Side-chain replacements in a minibinder against a DUF2383 domain-containing protein

The target was a DUF2383 domain-containing protein.

Target sequence: MSELWRVLSGTQAAYETALDDLDDGAGKDLVSEITAMRKENIAQVEKYLSDAGIDTSALEEPERVYSALDWTSAGIEGSDGVEAQVRKYEADVLDAYDRAIEPYAAGDAELLFLTQQYEALSEKLGGLTPDRAAA

Starting binder sequence: MTEKERLLARLKRLFEQVKQLQLKIVRSPSGGTPAEHARLEELSREFSRLGEEMQARYGNPEVTQYMHLMKVYDERFDRRMAKKAQ

Here is the predicted structure of the unmutated complex.
Amino acid sequence: MSELWRVLSGTQAAYETALDDLDDGAGKDLVSEITAMRKENIAQVEKYLSDAGIDTSALEEPERVYSALDWTSAGIEGSDGVEAQVRKYEADVLDAYDRAIEPYAAGDAELLFLTQQYEALSEKLGGLTPDRAAA
Amino acid sequence: MTEKERLLARLKRLFEQVKQLQLKIVRSPSGGTPAEHARLEELSREFSRLGEEMQARYGNPEVTQYMHLMKVYDERFDRRMAKKAQ
Repeated sequence: MSELWRVLSGTQAAYETALDDLDDGAGKDLVSEITAMRKENIAQVEKYLSDAGIDTSALEEPERVYSALDWTSAGIEGSDGVEAQVRKYEADVLDAYDRAIEPYAAGDAELLFLTQQYEALSEKLGGLTPDRAAA
Repeated sequence: MTEKERLLARLKRLFEQVKQLQLKIVRSPSGGTPAEHARLEELSREFSRLGEEMQARYGNPEVTQYMHLMKVYDERFDRRMAKKAQ
């Protein structure tokens, strides 16, 4: 759960920084939508960690694996470049959910909210046009 | 044991069988045999048939939860298999 929190928080921080510099358009709208969804998902994970007696303010922030450099060094231009970078981040996020889900059994309350968050993200990404890189 | 309880126990067993076979296939370097994929499809169809029947008859929240879990595990399976193909 703490690893998932670090990945969610790290990607969120990177997205928020990127939004300051992204041009208006479908790419920025996509990042804004994911950021809004992610804020709610982080809040649920933080509530679990708090209920378990884990203070997230005391957790060490992971290295800036997700950073503004991802958006500048990739030469991101237009909605296709933004979408490609989003898919790269969100692949890591889905992997983090996949690992977080694995230790729980059917009937565990944690599995319910984790699978709901996973499904919502997967549906958001499936609504994009991944096979149509010519956007 | 009631009929509802017996059917729910069967639904839970089918879910675990699908989950374990998905894991076996994902961990296989070859991506699973045709027989394993055929068995996975059979188990998934039986799970869906039973889940839909129980939802129609009982409207049980636990059945709804298991059907949601199966959808997520199927999506995770598809994602993992697509990564193996790359």

All structures and effects on binding described here were predicted by computation, and none was measured experimentally.

Round 1 made two replacements in the binder's first helix, L23R and K24R, and gave a predicted gain. L23 had made no lasting contact, whereas R23 formed a salt bridge with target E102. Position 24 did not engage the target with either side chain. Elsewhere, binder K19 gained a hydrogen bond to the backbone of target Y104, and binder R76 also paired with E102. Better charge pairing was a plausible cause, though the replacements were not tested separately. Both entered the running best.

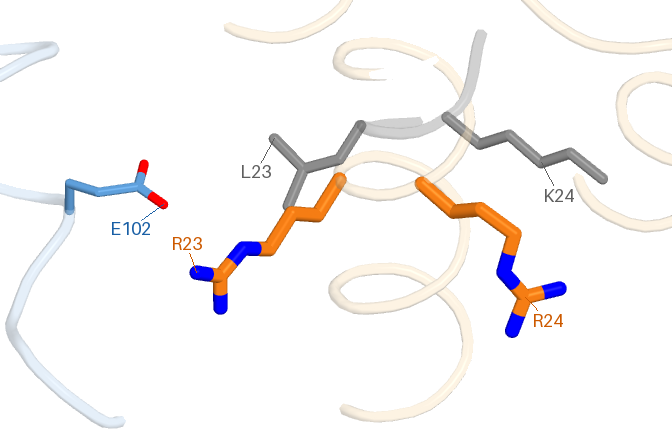
L23R and K24R with target E102, showing old side chains in gray, new ones in orange and target residues in blue. Throughout, dashed lines are the polar contacts of just the one model drawn; the text goes by what most predictions agree on, which may be fewer bonds.

Round 2 tried E16T in the first helix, and the predicted loss was large. E16 had only grazed target A106, yet with threonine the binder could not be placed reliably. So slight a contact did not explain the result. E16 was kept.

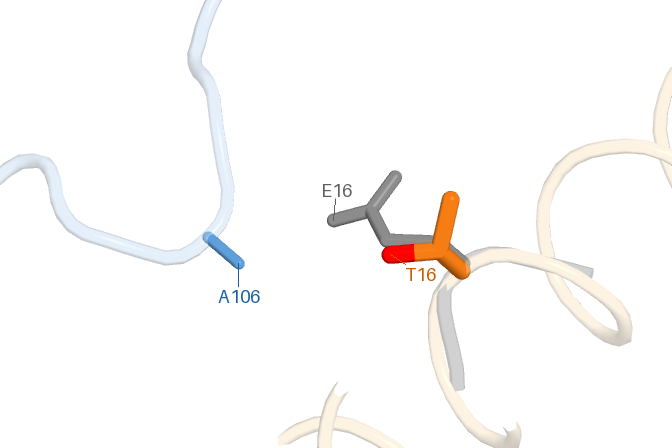
E16T beside target A106.

In round 3, E42R and K71R together were expected to help. Position 42, in the second helix, had no regular target partner before or after. In the third helix, K71 had rested against target E119 and formed salt bridges with E119 and E123. R71 kept only the E119 bridge, while binder H68 gained a hydrogen bond to that glutamate. This exchange left the source of the gain unclear. Both replacements were carried forward.

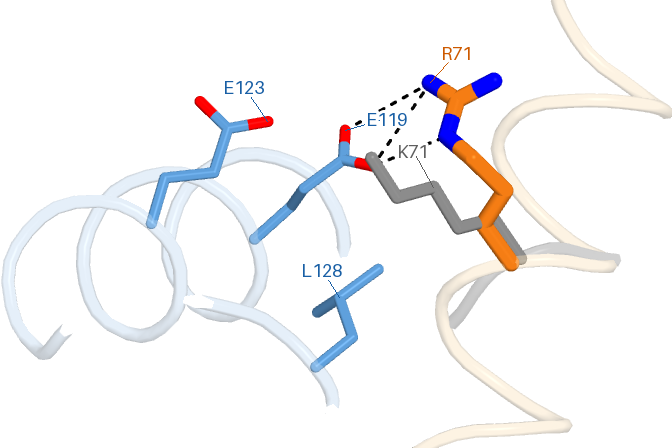
K71R with target E119, E123 and L128.

Round 4 combined Y73R and R76K in the third helix, for a large predicted loss. Y73 had leaned on target I101. R76 had formed salt bridges with target D98 and E102, hydrogen-bonded to the D98 backbone and lain against I101 and Y118. The variant had no dependable binding geometry and was dropped. Lysine may have lacked the reach and branched hydrogen bonding of arginine, or a charge at 73 may have suited its nonpolar neighbor poorly.

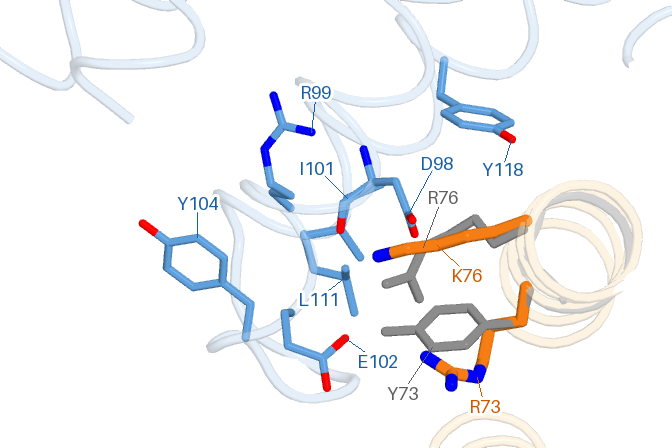
Y73R and R76K, overlaid on the earlier design's pose, with target D98, I101, E102 and Y118.

Round 5 paired E16L with L69F and was expected to hurt greatly. L69, in the third helix, had nestled among target A106, L111 and T115, while E16 had just reached A106. No convincing complex emerged, so the effect of the rigid ring could not be separated from that of removing the charge at 16. Neither replacement was kept.

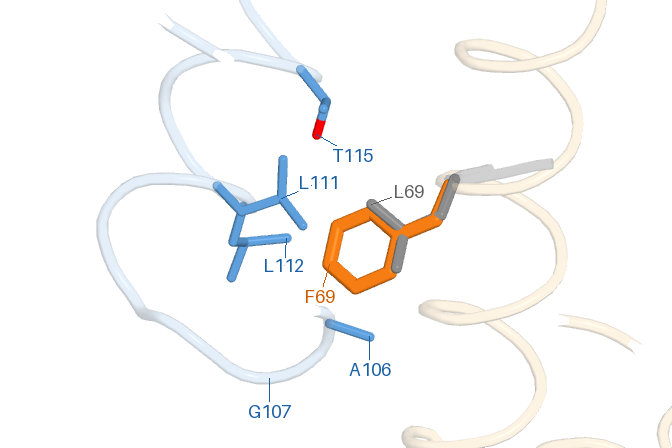
L69F among target A106, L111, L112 and T115.

R76H, alone in round 6, brought a large predicted loss. The binder's position became uncertain. Histidine is shorter than arginine and mostly neutral, so it probably could not pair with target D98 and E102 while also covering I101 and Y118. R76 stayed.

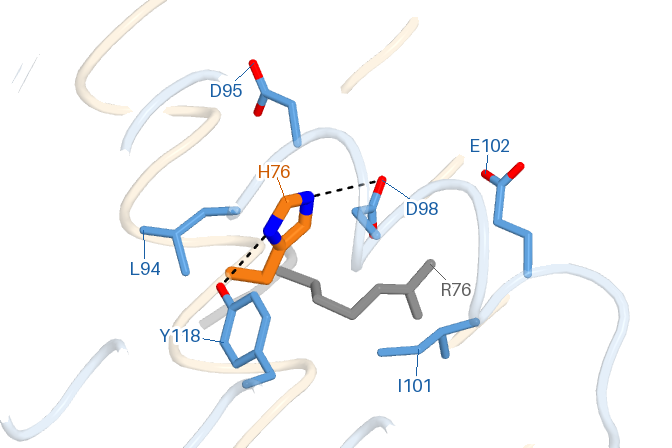
R76H with target D98, I101, E102 and Y118.

Round 7 introduced Y73T and R79A, and the result was a large predicted loss. R79, further along the third helix, had made a salt bridge with target D95, a hydrogen bond to the A91 backbone and a packing contact with L94. Alanine cannot supply those polar interactions, and threonine offers less surface to target I101 than tyrosine does. Either change could explain why no reliable complex was found, and both were discarded.

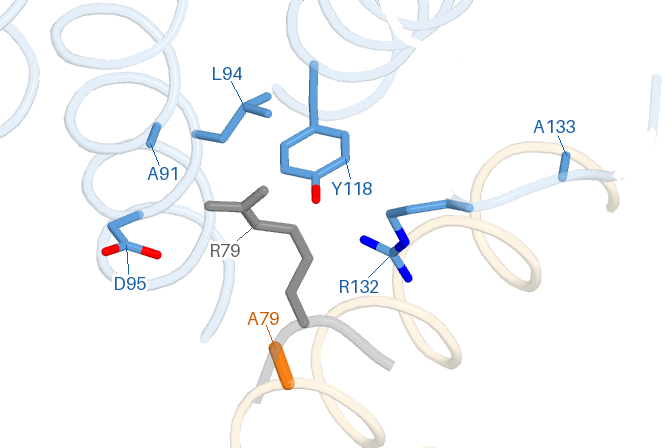
R79A with target A91, L94, D95 and Y118.

In round 8, E16S with R80M was expected to hurt badly. S16 lost the faint contact with target A106. In the third helix, M80 still lay against target D98 but gave up arginine's salt bridges to D98 and E102, while binder R79 gained a hydrogen bond to target Y118. The missing charge may have mattered, but changing position 16 alone had already been costly. The running best was unchanged.

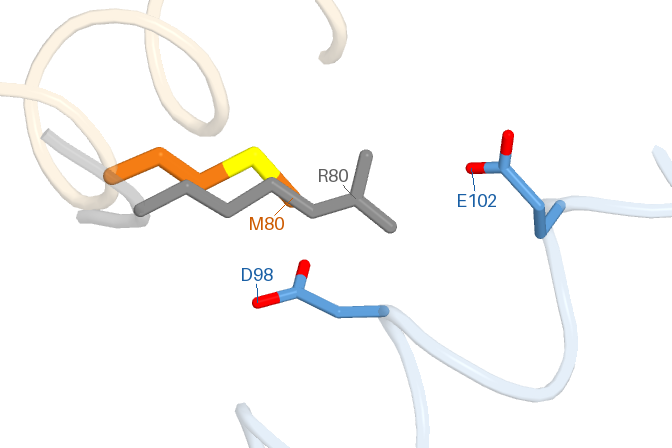
R80M beside target D98 and E102.

Round 9 tested V72L, which produced a large predicted loss. V72 had sat against target T115 and Y118, in the middle of the third helix's binding face. With leucine there was no well-defined placement, suggesting that a longer, differently branched side chain did not fit there. Valine was retained.

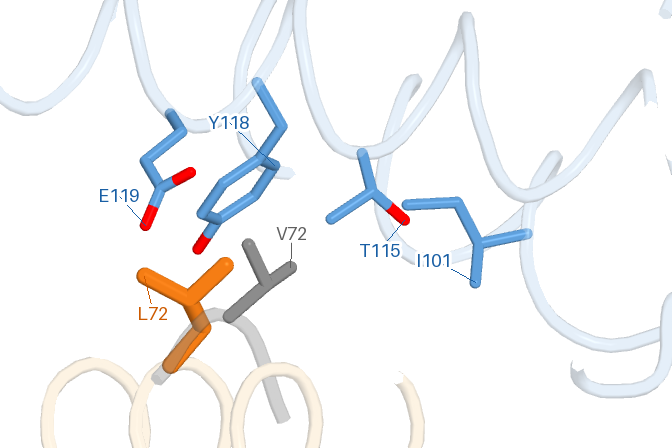
V72L with target I101, T115, Y118 and E119.

Round 10 joined K19A to R80Y, at a large predicted loss. Alanine removed the amine that had hydrogen-bonded to the backbone of target Y104, and tyrosine removed a positive charge facing target D98 and E102. The complex could not be modelled with confidence, and either removal might have been responsible. The pair was set aside.

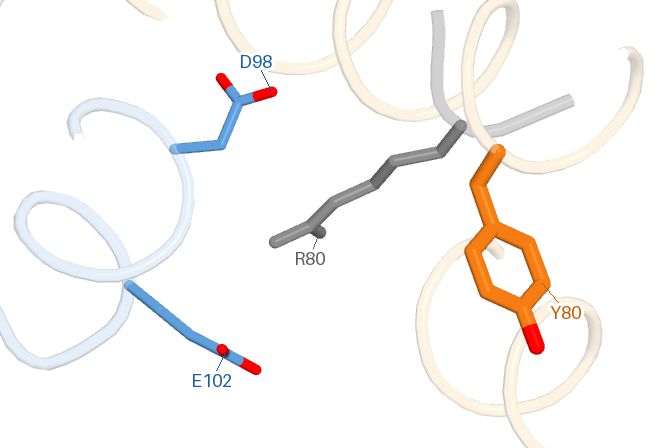
R80Y beside target D98 and E102.

F15S, in round 11, was expected to hurt severely. F15 had reached from the first helix to cover A106 in a target loop. Small, polar serine probably could not replace that hydrophobic surface, and the binder found no dependable position. F15 remained.

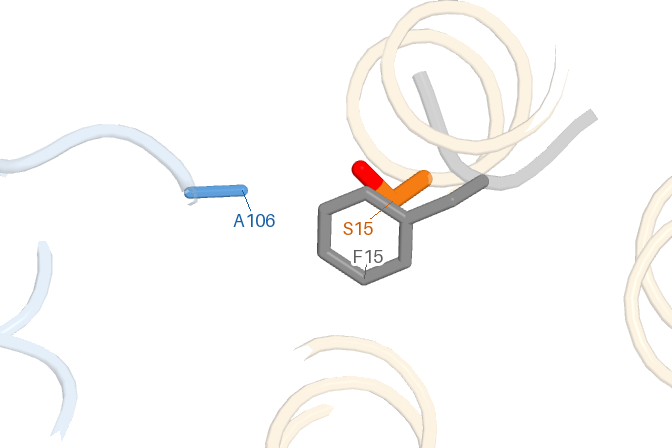
F15S next to target A106.

Round 12 made R27D in the first helix and left predicted binding about the same. R27 had only brushed target E102, and D27 made no persistent contact. The position seemed peripheral enough to tolerate a charge reversal, but the running best kept arginine.

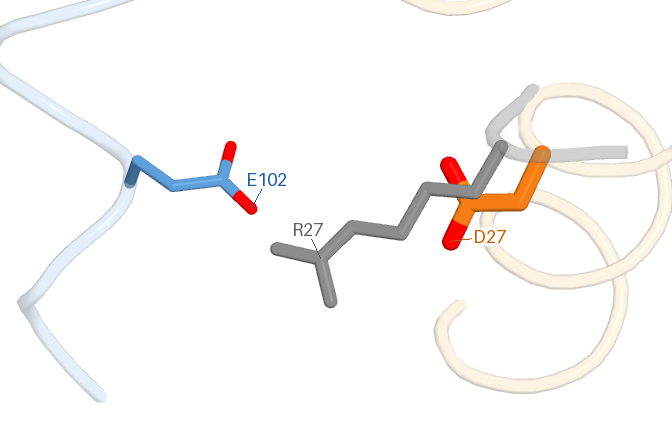
R27D with target E102.

Round 13 brought together L69T and R79D, and the predicted loss was large. Threonine offered less nonpolar surface to target A106, L111 and T115, while aspartate put a negative charge where arginine had paired with target D95. Either could have contributed to the lack of a reliable complex. Neither was adopted.

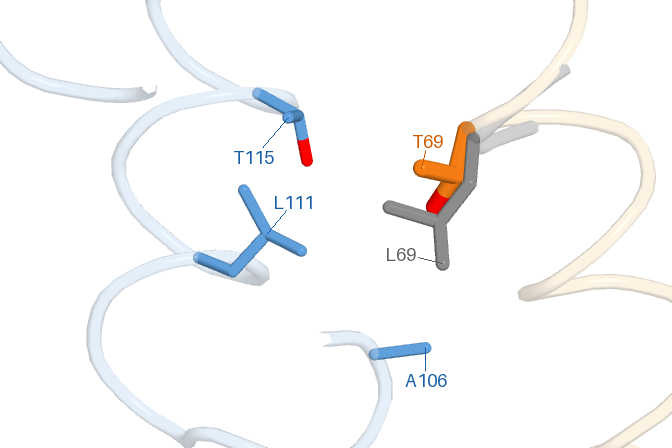
L69T, overlaid on the earlier design's pose, with target A106, L111 and T115.

Round 14 repeated E16T on the current running best and gave a large predicted loss. As in round 2, the binder could not be placed with confidence, and the marginal contact between E16 and target A106 offered no explanation. Glutamate stayed.

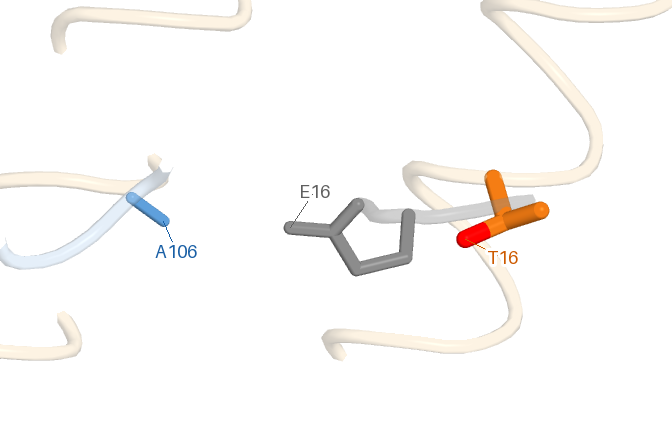
E16T next to target A106.

In round 15, V72A was expected to hurt substantially. Alanine presumably left too little side chain to meet target T115 and Y118, and no trustworthy arrangement emerged. With both a larger and a smaller residue disfavored, this site appeared to need a close match in size. V72 was kept.

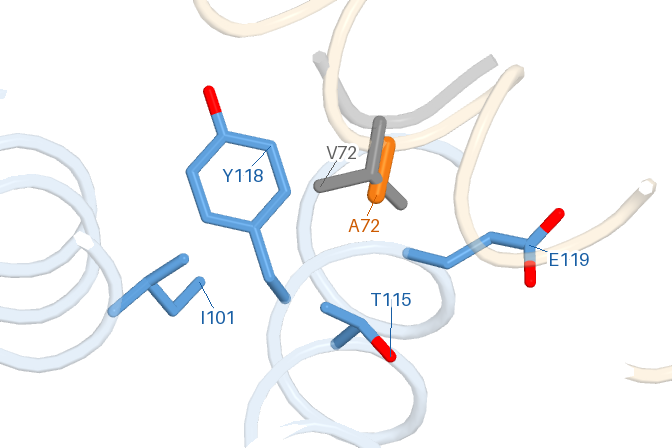
V72A with target I101, T115, Y118 and E119.

Round 16 made H68F in the third helix and yielded a predicted gain. H68 had lain against target T115, Q116 and E119, with hydrogen bonds to T115 and E119. F68 gave up those bonds but kept the packing and extended it to target L112. Meanwhile, binder E75 lost a hydrogen bond to target S122 and came near the similarly charged E119. The added hydrophobic contact apparently outweighed these costs, and F68 joined the running best.

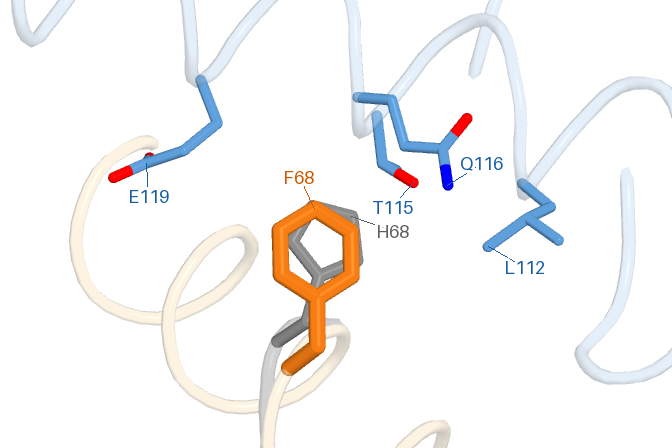
H68F with target L112, T115, Q116 and E119.

Round 17 combined F68Y with A82I and gave a predicted loss. Y68 hydrogen-bonded to the backbone of target T115 but no longer packed against L112 or T115, and binder R80 lost its salt bridge to target D98. Position 82, late in the third helix, had no stable target contact in either form. The hydroxyl may have drawn the ring away from L112, although an indirect effect of A82I could not be excluded. Both were dropped.

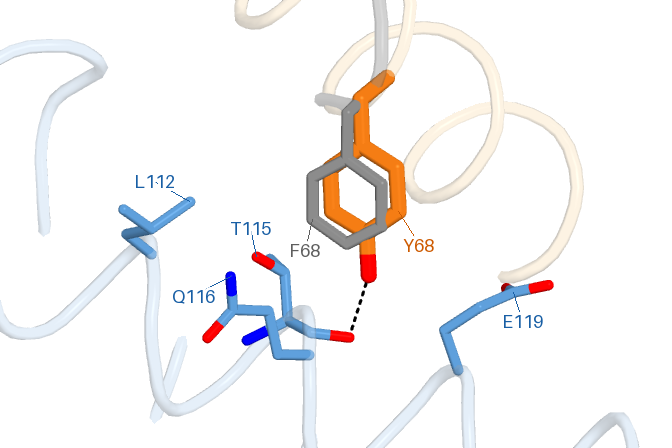
F68Y with target L112, T115, Q116 and E119.

R80K, in round 18, was expected to help. R80 had formed salt bridges with target D98 and E102, whereas K80 paired with D98 alone and rested against it. Lysine may have fitted D98 better, with E102 still served by binder R23 and R76. The replacement was carried forward.

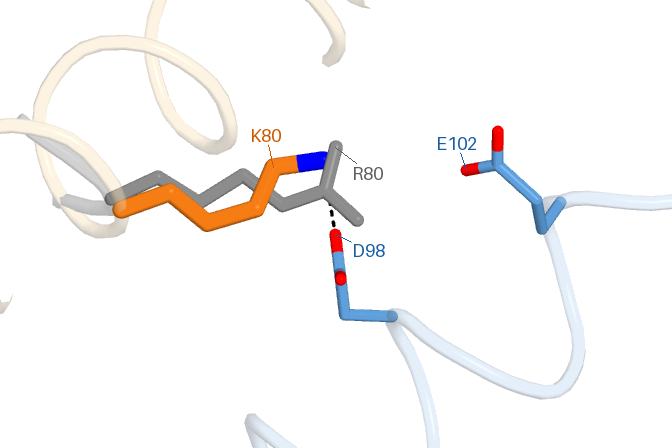
R80K beside target D98 and E102.

Round 19 tried L69Y with E75A, and predicted binding was essentially unchanged. Y69 kept leucine's contacts with target A106, L111 and T115, adding packing against L112 and a hydrogen bond to its backbone. A75 removed the negative charge near target E119 and only skimmed Y118. These seemingly favorable contacts did not explain the absence of a gain, and the pair was not adopted.

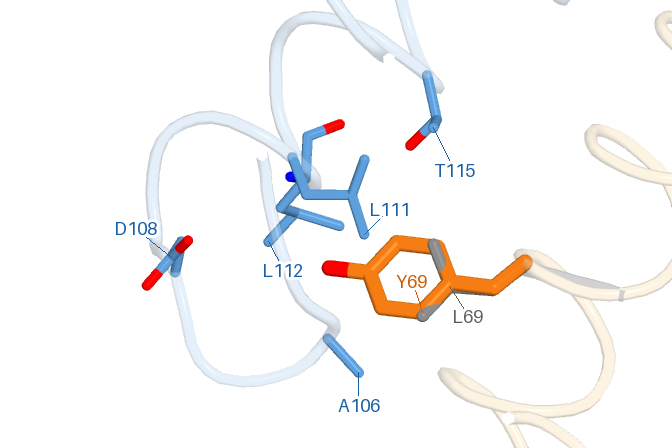
L69Y among target A106, L111, L112 and T115.

The best design overall came from round 18 and carried L23R, K24R, E42R, H68F, K71R and R80K. It showed a large predicted gain over the start, with a confidently modelled interface.

Final binder sequence: MTEKERLLARLKRLFEQVKQLQRRIVRSPSGGTPAEHARLERLSREFSRLGEEMQARYGNPEVTQYMFLMRVYDERFDRKMAKKAQ

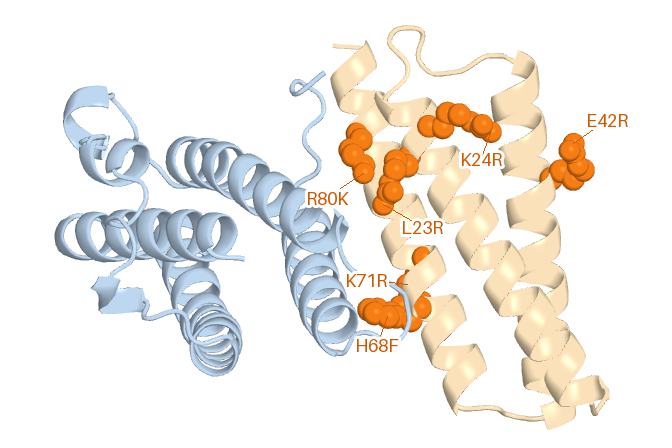
The final complex, with the target in pale blue, the binder in pale orange and side chains that differ from the start as orange spheres.

The predictions favored a binder whose third helix laid hydrophobic side chains across target L111, L112, T115 and Y118. Binder position 72 needed valine rather than alanine or leucine, and position 68 did best with phenylalanine. L69 and Y73 completed this face, although tyrosine at 69 was tolerated alongside E75A. From the first helix, F15 covered target A106 and K19 bonded to the backbone of target Y104.

The predictions also favored positive charges facing target D95, D98 and E102. Binder R76 was central, supported by R23, R27, R79, K80 and K83, with lysine preferred to arginine at 80 and the charge at 27 dispensable. The clearest things to avoid were resizing V72, putting histidine at 76 or serine at 15, and replacing E16, whose importance the contacts never explained. Removing the charge at 19, 79 or 80, or the ring at 73, also looked unfavorable, though that evidence came only from paired replacements.